Target: 2-amino-4-hydroxy-6-hydroxymethyldihydropteridine diphosphokinase from Pseudoxanthomonas.

Target sequence: MTTRRYVLLLGSSLESPQVLRLAAELLSAQGLVEATSRCVQGPSVSAGDARHFHNQALVLACGLSPDALVPWLKATEAELGRVPGQAQCVIDIDLACECDAHGIVLWRDDAKLRHPLFVSLMQEVLDQLRGQPGS

Starting nanobody, numbered sequentially along the chain: QVQLVESGGGLVQAGGSLRLSCAASGFTGPIYAMYWYRQAPGKEREWVAAILLVLDYTEYADSVKGRFTISRDNAKNTVYLQMNSLKPEDTAVYYCYVFRGGEYWGQGTQVTVSA

A model of the two together, with the target as the first chain:
Amino acid sequence: MTTRRYVLLLGSSLESPQVLRLAAELLSAQGLVEATSRCVQGPSVSAGDARHFHNQALVLACGLSPDALVPWLKATEAELGRVPGQAQCVIDIDLACECDAHGIVLWRDDAKLRHPLFVSLMQEVLDQLRGQPGS
Amino acid sequence: QVQLVESGGGLVQAGGSLRLSCAASGFTGPIYAMYWYRQAPGKEREWVAAILLVLDYTEYADSVKGRFTISRDNAKNTVYLQMNSLKPEDTAVYYCYVFRGGEYWGQGTQVTVSA
């Protein structure tokens, strides 16, 4: 069984950040959440979007490949109440990068990491992995 | 066995009201969200309303805001759709939907709104 590690970016425009905690709980069904960043509230990073978001990064250690992981992330969003056409973003879970057990990036999705906030959240969780014993 | 059972559909005149219900059973563990969709003849299925059961949050498609209300029974996995000020455009089969490790759809209940 090969363990892979992914940095996931979680976002929600709901007033309470509770959905991010529920998302982490559901994600734990496929592996282990090894690191979690601060939850940062602020305006949307998208031009023309007046909503405010809670944003957070986490590291999921699991055995899924990216091809299996991405559909499962979409399913997790749907389970938590996301549907097309909603005014609020109930939950958004994006795959930003894969890393090793020591937080060294193996590859990254630059489109997901264009805004400095997301880079900062990703770096926070990668830094948490550096201090952990290797397996 | 997992089941979603809708009820409460029927024929009603424009301006009238109907209340739909959907009872969910057979799921293991909590359901986080339940939805109503509808499909008019010759059209694609469209989302109508959502209720987030743990978060106690509701949201509606623009076409039904102010006329439809989604609610739930606190003790059960049962949701309701109160439909007021019905229009002929609301004529459709209404489906209850849950995503939980896969898609689950009810069999649908017909709503017909006569002019």
């Amino acid at each position: 069984m090969t363990t892979r590690r992914y940095v996931l970016l979680l976002g929600s425009s709901l007033e309470s950040p509770q959905v991010l905690r529920l998302a982490a709980e559901l994600l734990s069904a496929q592996g282990l959440v090894e690191a979690t960043s601060r939850c940062v509230q602020g305006p949307s990073v998208s031009a023309g979007d007046a909503r405010h978001f809670h944003n957070q990064a986490l590291v999921l250690a699991c055995g899924l490949s990216p091809d299996a992981l991405v559909p499962w992330l979409k399913a997790t969003e749907a389970e938590l109440g996301r549907v097309p056409g909603q005014a609020q973003c109930v939950i958004d879970i994006d795959l930003a990068c894969e890393c090793d057990a020591h937080g060294i990036v193996l590859w990254r999705d630059d489109a997901k990491l264009r805004h400095p906030l997301f880079v900062s959240l990703m770096q926070e969780v990668l830094d948490q992995l550096r201090g952990q014993p290797g397996s | 066995q997992v089941q979603l059972v809708e009820s409460g559909g029927g024929l009603v005149q424009a301006g009238g009201s109907l209340r739909l219900s959907c009872a969910a059973s057979g799921f293991t563990g909590p359901i986080y969200a339940m939805y109503w969709y509808r499909q008019a003849p010759g059209k694609e299925r469209e989302w109508v309303a959502a209720i987030l059961l743990v978060l106690d949050y509701t949201e509606y498609a623009d076409s039904v805001k102010g006329r439809f209300t989604i609610s739930r029974d606190n003790a059960k996995n049962t949701v309701y759709l109160q439909m007021n000020s019905l229009k002929p455009e609301d004529t459709a089969v209404y489906y209850c939907y849950v995503f939980r490790g896969g898609e689950y759809w009810g069999q649908g209940t017909q709503v017909t709104v006569s002019a």

All structures and binding effects here were computed, so they are presumably reasonable guesses rather than measurements.

## Step 1: Y32F and L55V

The takeaway for Y32F with L55V was that predicted binding held steady, so the parent sequence stayed. In CDR1, F32 packed against target L22, L26, E79 and L80 just as tyrosine had, suggesting that the ring mattered more than the hydroxyl here. In CDR2, the shorter V55 kept target Q18 and V19 but no longer reached L22.

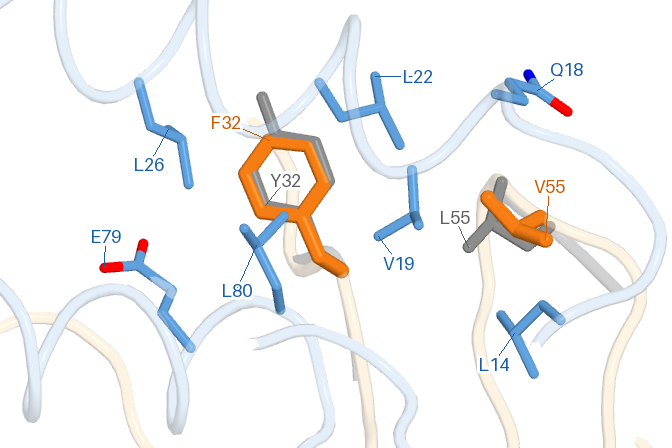
Y32F and L55V near target Q18, V19, L22, L26, E79 and L80, with old side chains gray, new ones orange and target residues blue. Here and below, any dashes link polar atoms that lie close in one sampled model; the description keeps to bonds found in a majority of the models.

## Step 2: L55I and F99L

Predicted affinity after L55I and F99L stood level with that of the parent sequence, which was retained. I55 preserved leucine's contacts with target Q18, V19 and L22. In CDR3, L99 lay against target A75, A78 and E79 as phenylalanine had, so this helical surface apparently did not require a ring.

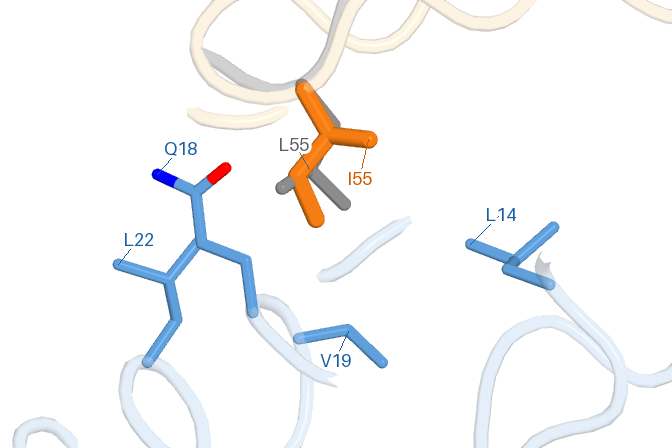
L55I beside target L14, Q18, V19 and L22.

## Step 3: V54G and Y57H

The modelled effect of V54G with Y57H, both in CDR2, was neutral, and the pair was not adopted. Glycine gave up valine's contact with target L22. H57 kept target L14 but left Q88, which binder E59 now packed against, perhaps compensating.

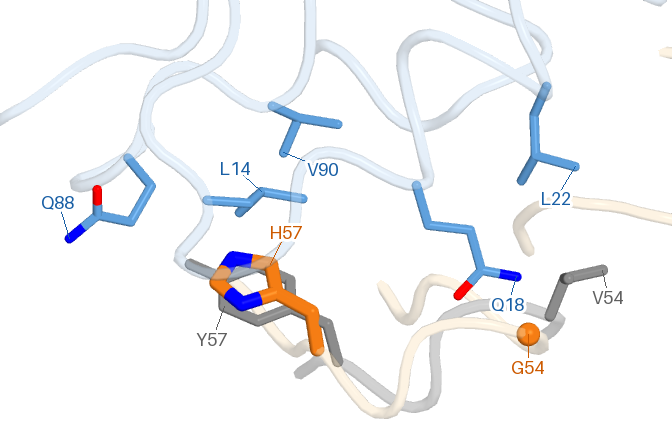
V54G and Y57H near target L14, L22 and Q88.

## Step 4: A33Y and A50S

A33Y with A50S weakened predicted binding and was dropped. Binder A33 in CDR1 had only grazed target E79, L80 and G81, and binder A50 in CDR2 had grazed Q86. The variant could not be placed reliably on the target. Tyrosine may have been too bulky for an alanine's space, but the edits were not separated.

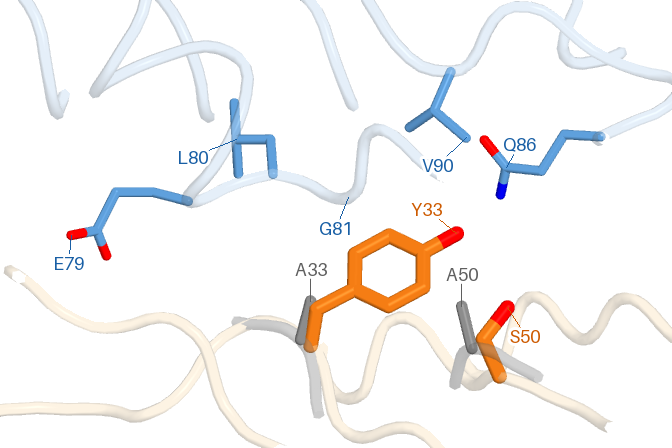
A33Y and A50S near target E79, L80, G81 and Q86.

## Step 5: L52Y and Y57L

Under the CDR2 edits L52Y and Y57L, the modelled interaction was disfavoured, and neither was kept. Y52 retained leucine's packing against target G81 and V90 and added a hydrogen bond to Q86. L57 held target L14 but lost Q88, and binder Y35 lost its hydrogen bond to the backbone of target A78. The new bonding apparently did not repay these losses.

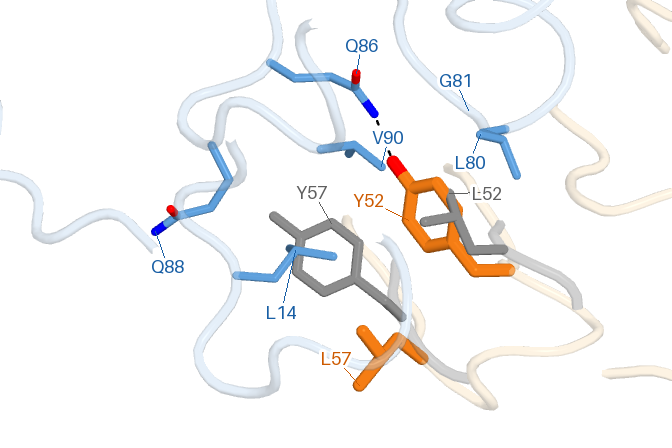
L52Y and Y57L near target L14, G81, Q86, Q88 and V90.

## Step 6: Y35W and F99L

The takeaway for Y35W with F99L was that predicted binding deteriorated, leaving the parent sequence in place. In CDR1, W35 still covered target G81 and V83 but lost tyrosine's hydrogen bonds to the backbone of A78 and G81. L99 slipped off target A75. Because F99L had been tolerated in step 2, the missing tyrosine hydroxyl was the likelier cause.

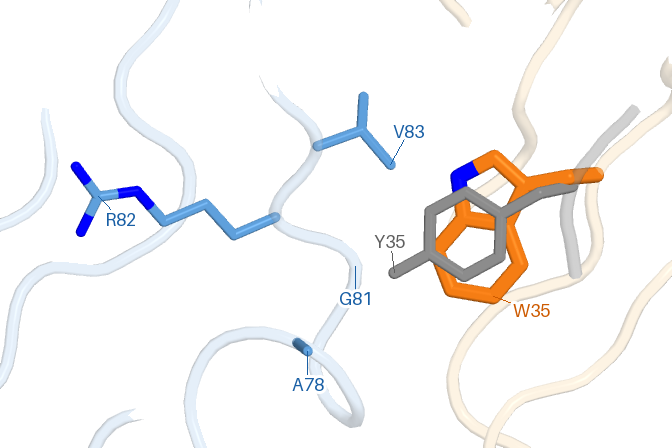
Y35W beside target A78, G81, R82 and V83.

## Step 7: Y32A and A33E

Predicted affinity after Y32A and A33E stood far below that of the parent sequence, and both were discarded. No dependable pose emerged, so any explanation rests on the old contacts. A32 removed the ring that had covered target L22, L26, E79 and L80, while E33 would have brought a negative charge near target E79.

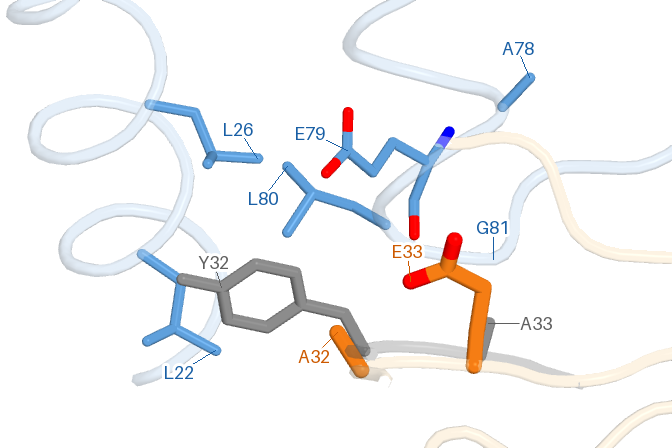
Y32A and A33E, laid onto the parent sequence's pose, near target L22, L26, E79 and L80.

## Step 8: L52I and Y57H

The computed effect of L52I with Y57H was favourable for binding, and this variant became the parent sequence. I52 kept target V90 but left G81. As in step 3, H57 kept target L14 while binder E59 took over the packing against Q88. Binder L55 lost target L22. These contacts did not explain the gain, and neither edit could be credited alone.

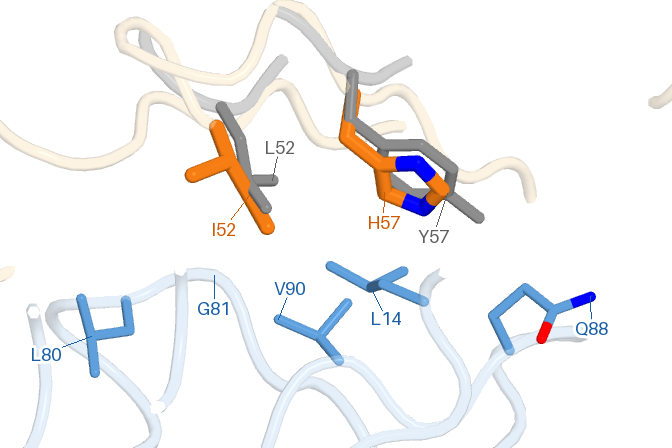
L52I and Y57H near target L14, G81, Q88 and V90.

## Step 9: Y32M and Y35E

Y32M with Y35E weakened predicted binding and was not carried forward. M32 kept target L22, E79 and L80 but lost L26. Binder Y35 had packed against target G81 and V83 and hydrogen-bonded to the backbone of A78, G81 and R82, whereas E35 only brushed this stretch. A carboxylate cannot donate a hydrogen bond to backbone carbonyls, which probably contributed.

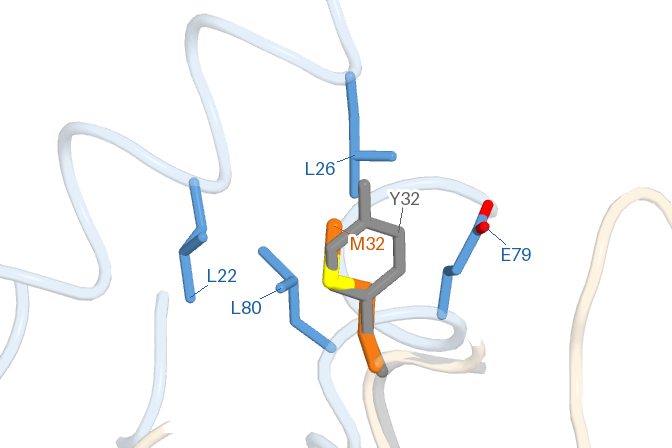
Y32M beside target L22, L26, E79 and L80.

## Step 10: P30R and V54E

Under P30R and V54E, the modelled interaction was favoured, and both entered the parent sequence. In CDR1, P30 had made no lasting contact, but R30 formed a salt bridge with target E25, despite lying near the like-charged R21. E54 largely gave up valine's contact with target L22. Binder Y32 left target E79 and gained a hydrogen bond to E25. The new pairing with E25 plausibly helped, although neither edit was tried alone.

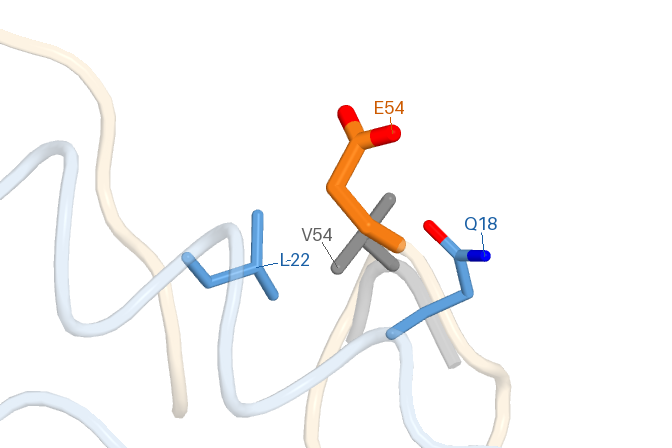
V54E beside target Q18 and L22.

## Step 11: F99R and G101R

The takeaway for F99R with G101R, both in CDR3, was that predicted binding improved, making this the new parent sequence. R99 lay along target A75, A78 and E79 as phenylalanine had, and R101 kept glycine's backbone hydrogen bond to E79. Added positive charge near the acidic E79 may have helped, but the unchanged contacts could not confirm that.

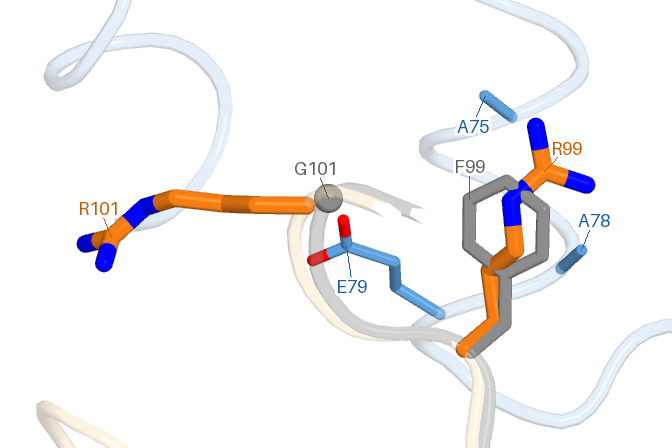
F99R and G101R beside target A75, A78 and E79.

## Step 12: I52V and E59Q

Predicted affinity after I52V and E59Q stood level with that of the parent sequence, so nothing was carried forward. V52 still touched target V90. In CDR2, E59 had packed against target Q86, Q88 and V90 and bonded to the backbone of A87 and Q88. Q59 instead packed against V83 and Q86 and bonded to the backbone of G81, a partner that binder Y35 lost. The exchange seemed roughly even.

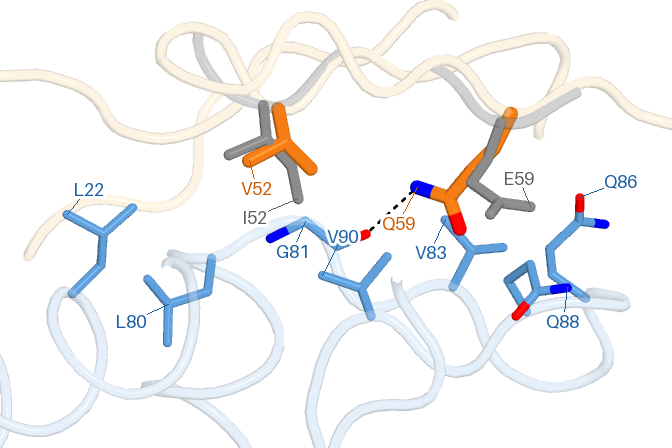
I52V and E59Q near target G81, V83, Q86, Q88 and V90.

## Step 13: R30L and Y35G

The computed effect of R30L with Y35G was unfavourable for binding, and the pair was set aside. L30 could not form arginine's salt bridge with target E25, and binder Y32 also let go of E25. G35 lost tyrosine's packing and backbone hydrogen bonds along target A78 to V83. Either loss could have accounted for the decline.

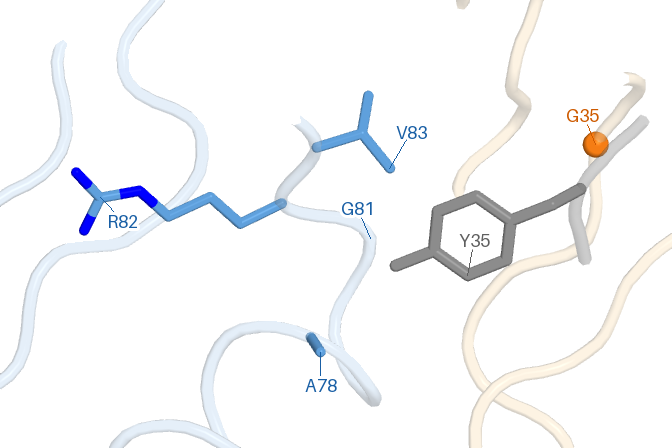
Y35G beside target A78, G81, R82 and V83.

## Step 14: R30P and R99P

R30P with R99P greatly weakened predicted binding, and the parent sequence stayed. Restoring P30 removed the salt bridge with target E25. P99 kept target A78 and E79 but lost A75, and binder R101 lost its backbone hydrogen bond to E79. Proline restricts the backbone and may have distorted CDR3, on top of the loss of positive charge.

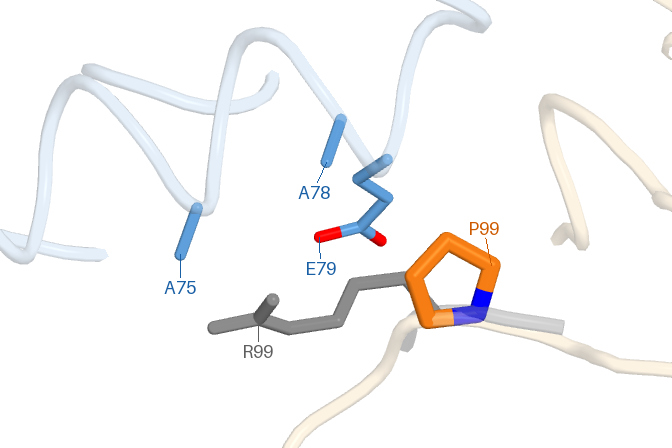
R99P beside target A75, A78 and E79.

## Step 15: Y32W and R100M

Under Y32W and R100M, the modelled interaction was strongly disfavoured, and neither was retained. W32 kept tyrosine's packing against target L22, E25, L26 and L80 and added E79, but lost the hydrogen bond to E25. In CDR3, the uncharged M100 gave up arginine's salt bridge with target E79. Broader packing apparently could not replace these polar interactions.

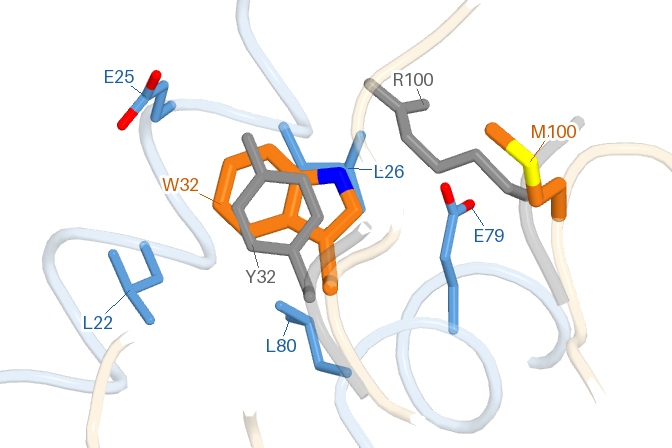
Y32W and R100M near target L22, E25, L26, E79 and L80.

## Step 16: Y35W and R101H

The takeaway for Y35W with R101H was that predicted binding deteriorated sharply, so both were dropped. W35 packed against target A78, G81 and V83 but, as in step 6, lacked tyrosine's backbone hydrogen bonds. H101 kept its own backbone bond to target E79 while giving up most of arginine's charge. Both changes may have contributed.

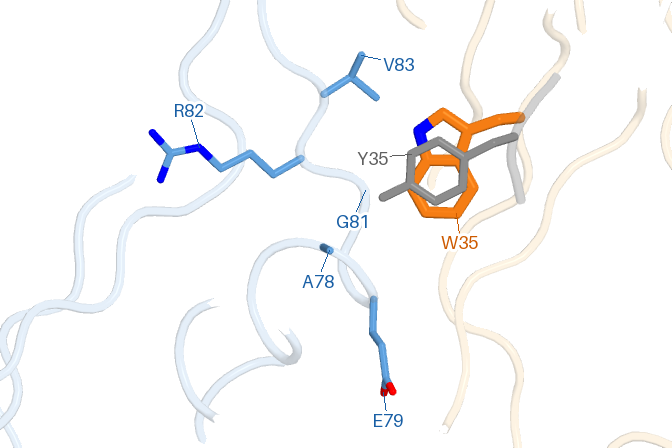
Y35W beside target A78, G81, R82 and V83.

## Final design

The best design came from step 11 and carried P30R, L52I, V54E, Y57H, F99R and G101R. It was predicted to bind far better than the starting nanobody, with a confidently modelled interface.

Final sequence: QVQLVESGGGLVQAGGSLRLSCAASGFTGRIYAMYWYRQAPGKEREWVAAIILELDHTEYADSVKGRFTISRDNAKNTVYLQMNSLKPEDTAVYYCYVRRRGEYWGQGTQVTVSA

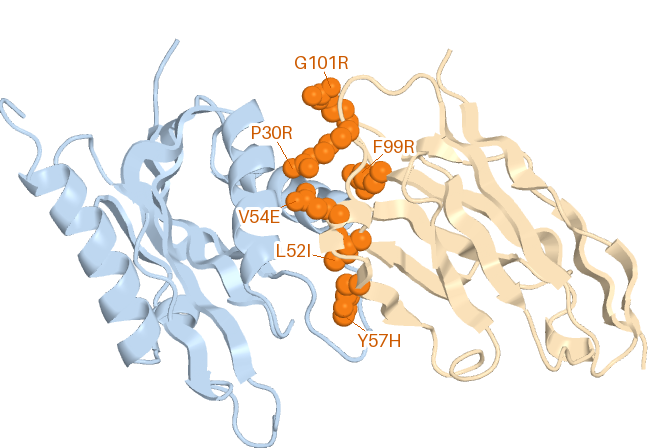
The final complex, with the target pale blue, the binder pale orange and side chains that differ from the start as orange spheres.

## What the target wants

The predictions favoured tyrosine at binder position 35, bonding to the backbone of target A78, G81 and R82. They also favoured a tyrosine-sized ring at binder position 32 over target L22, L26 and L80, with a hydroxyl for E25 once binder R30 was present.

Complementary charge was favoured around these rings. In the final model, binder R30 paired with target E25, binder E54 with target R21, and binder R100 with target E79, flanked by binder R99 and R101.

Aliphatic side chains suited binder position 52 against target V90 and position 55 against target Q18 and V19. Binder H57 covered target L14, and framework W47 covered target V83 and Q86. Binder position 59 accepted glutamate or glutamine for bonding to the loop backbone.

The predictions argued against replacing binder Y35, removing the ring at 32, enlarging A33, putting tyrosine at 52 or proline at 99, and losing R30 or R100. All edits came in pairs, so these single-position lessons remain inferences.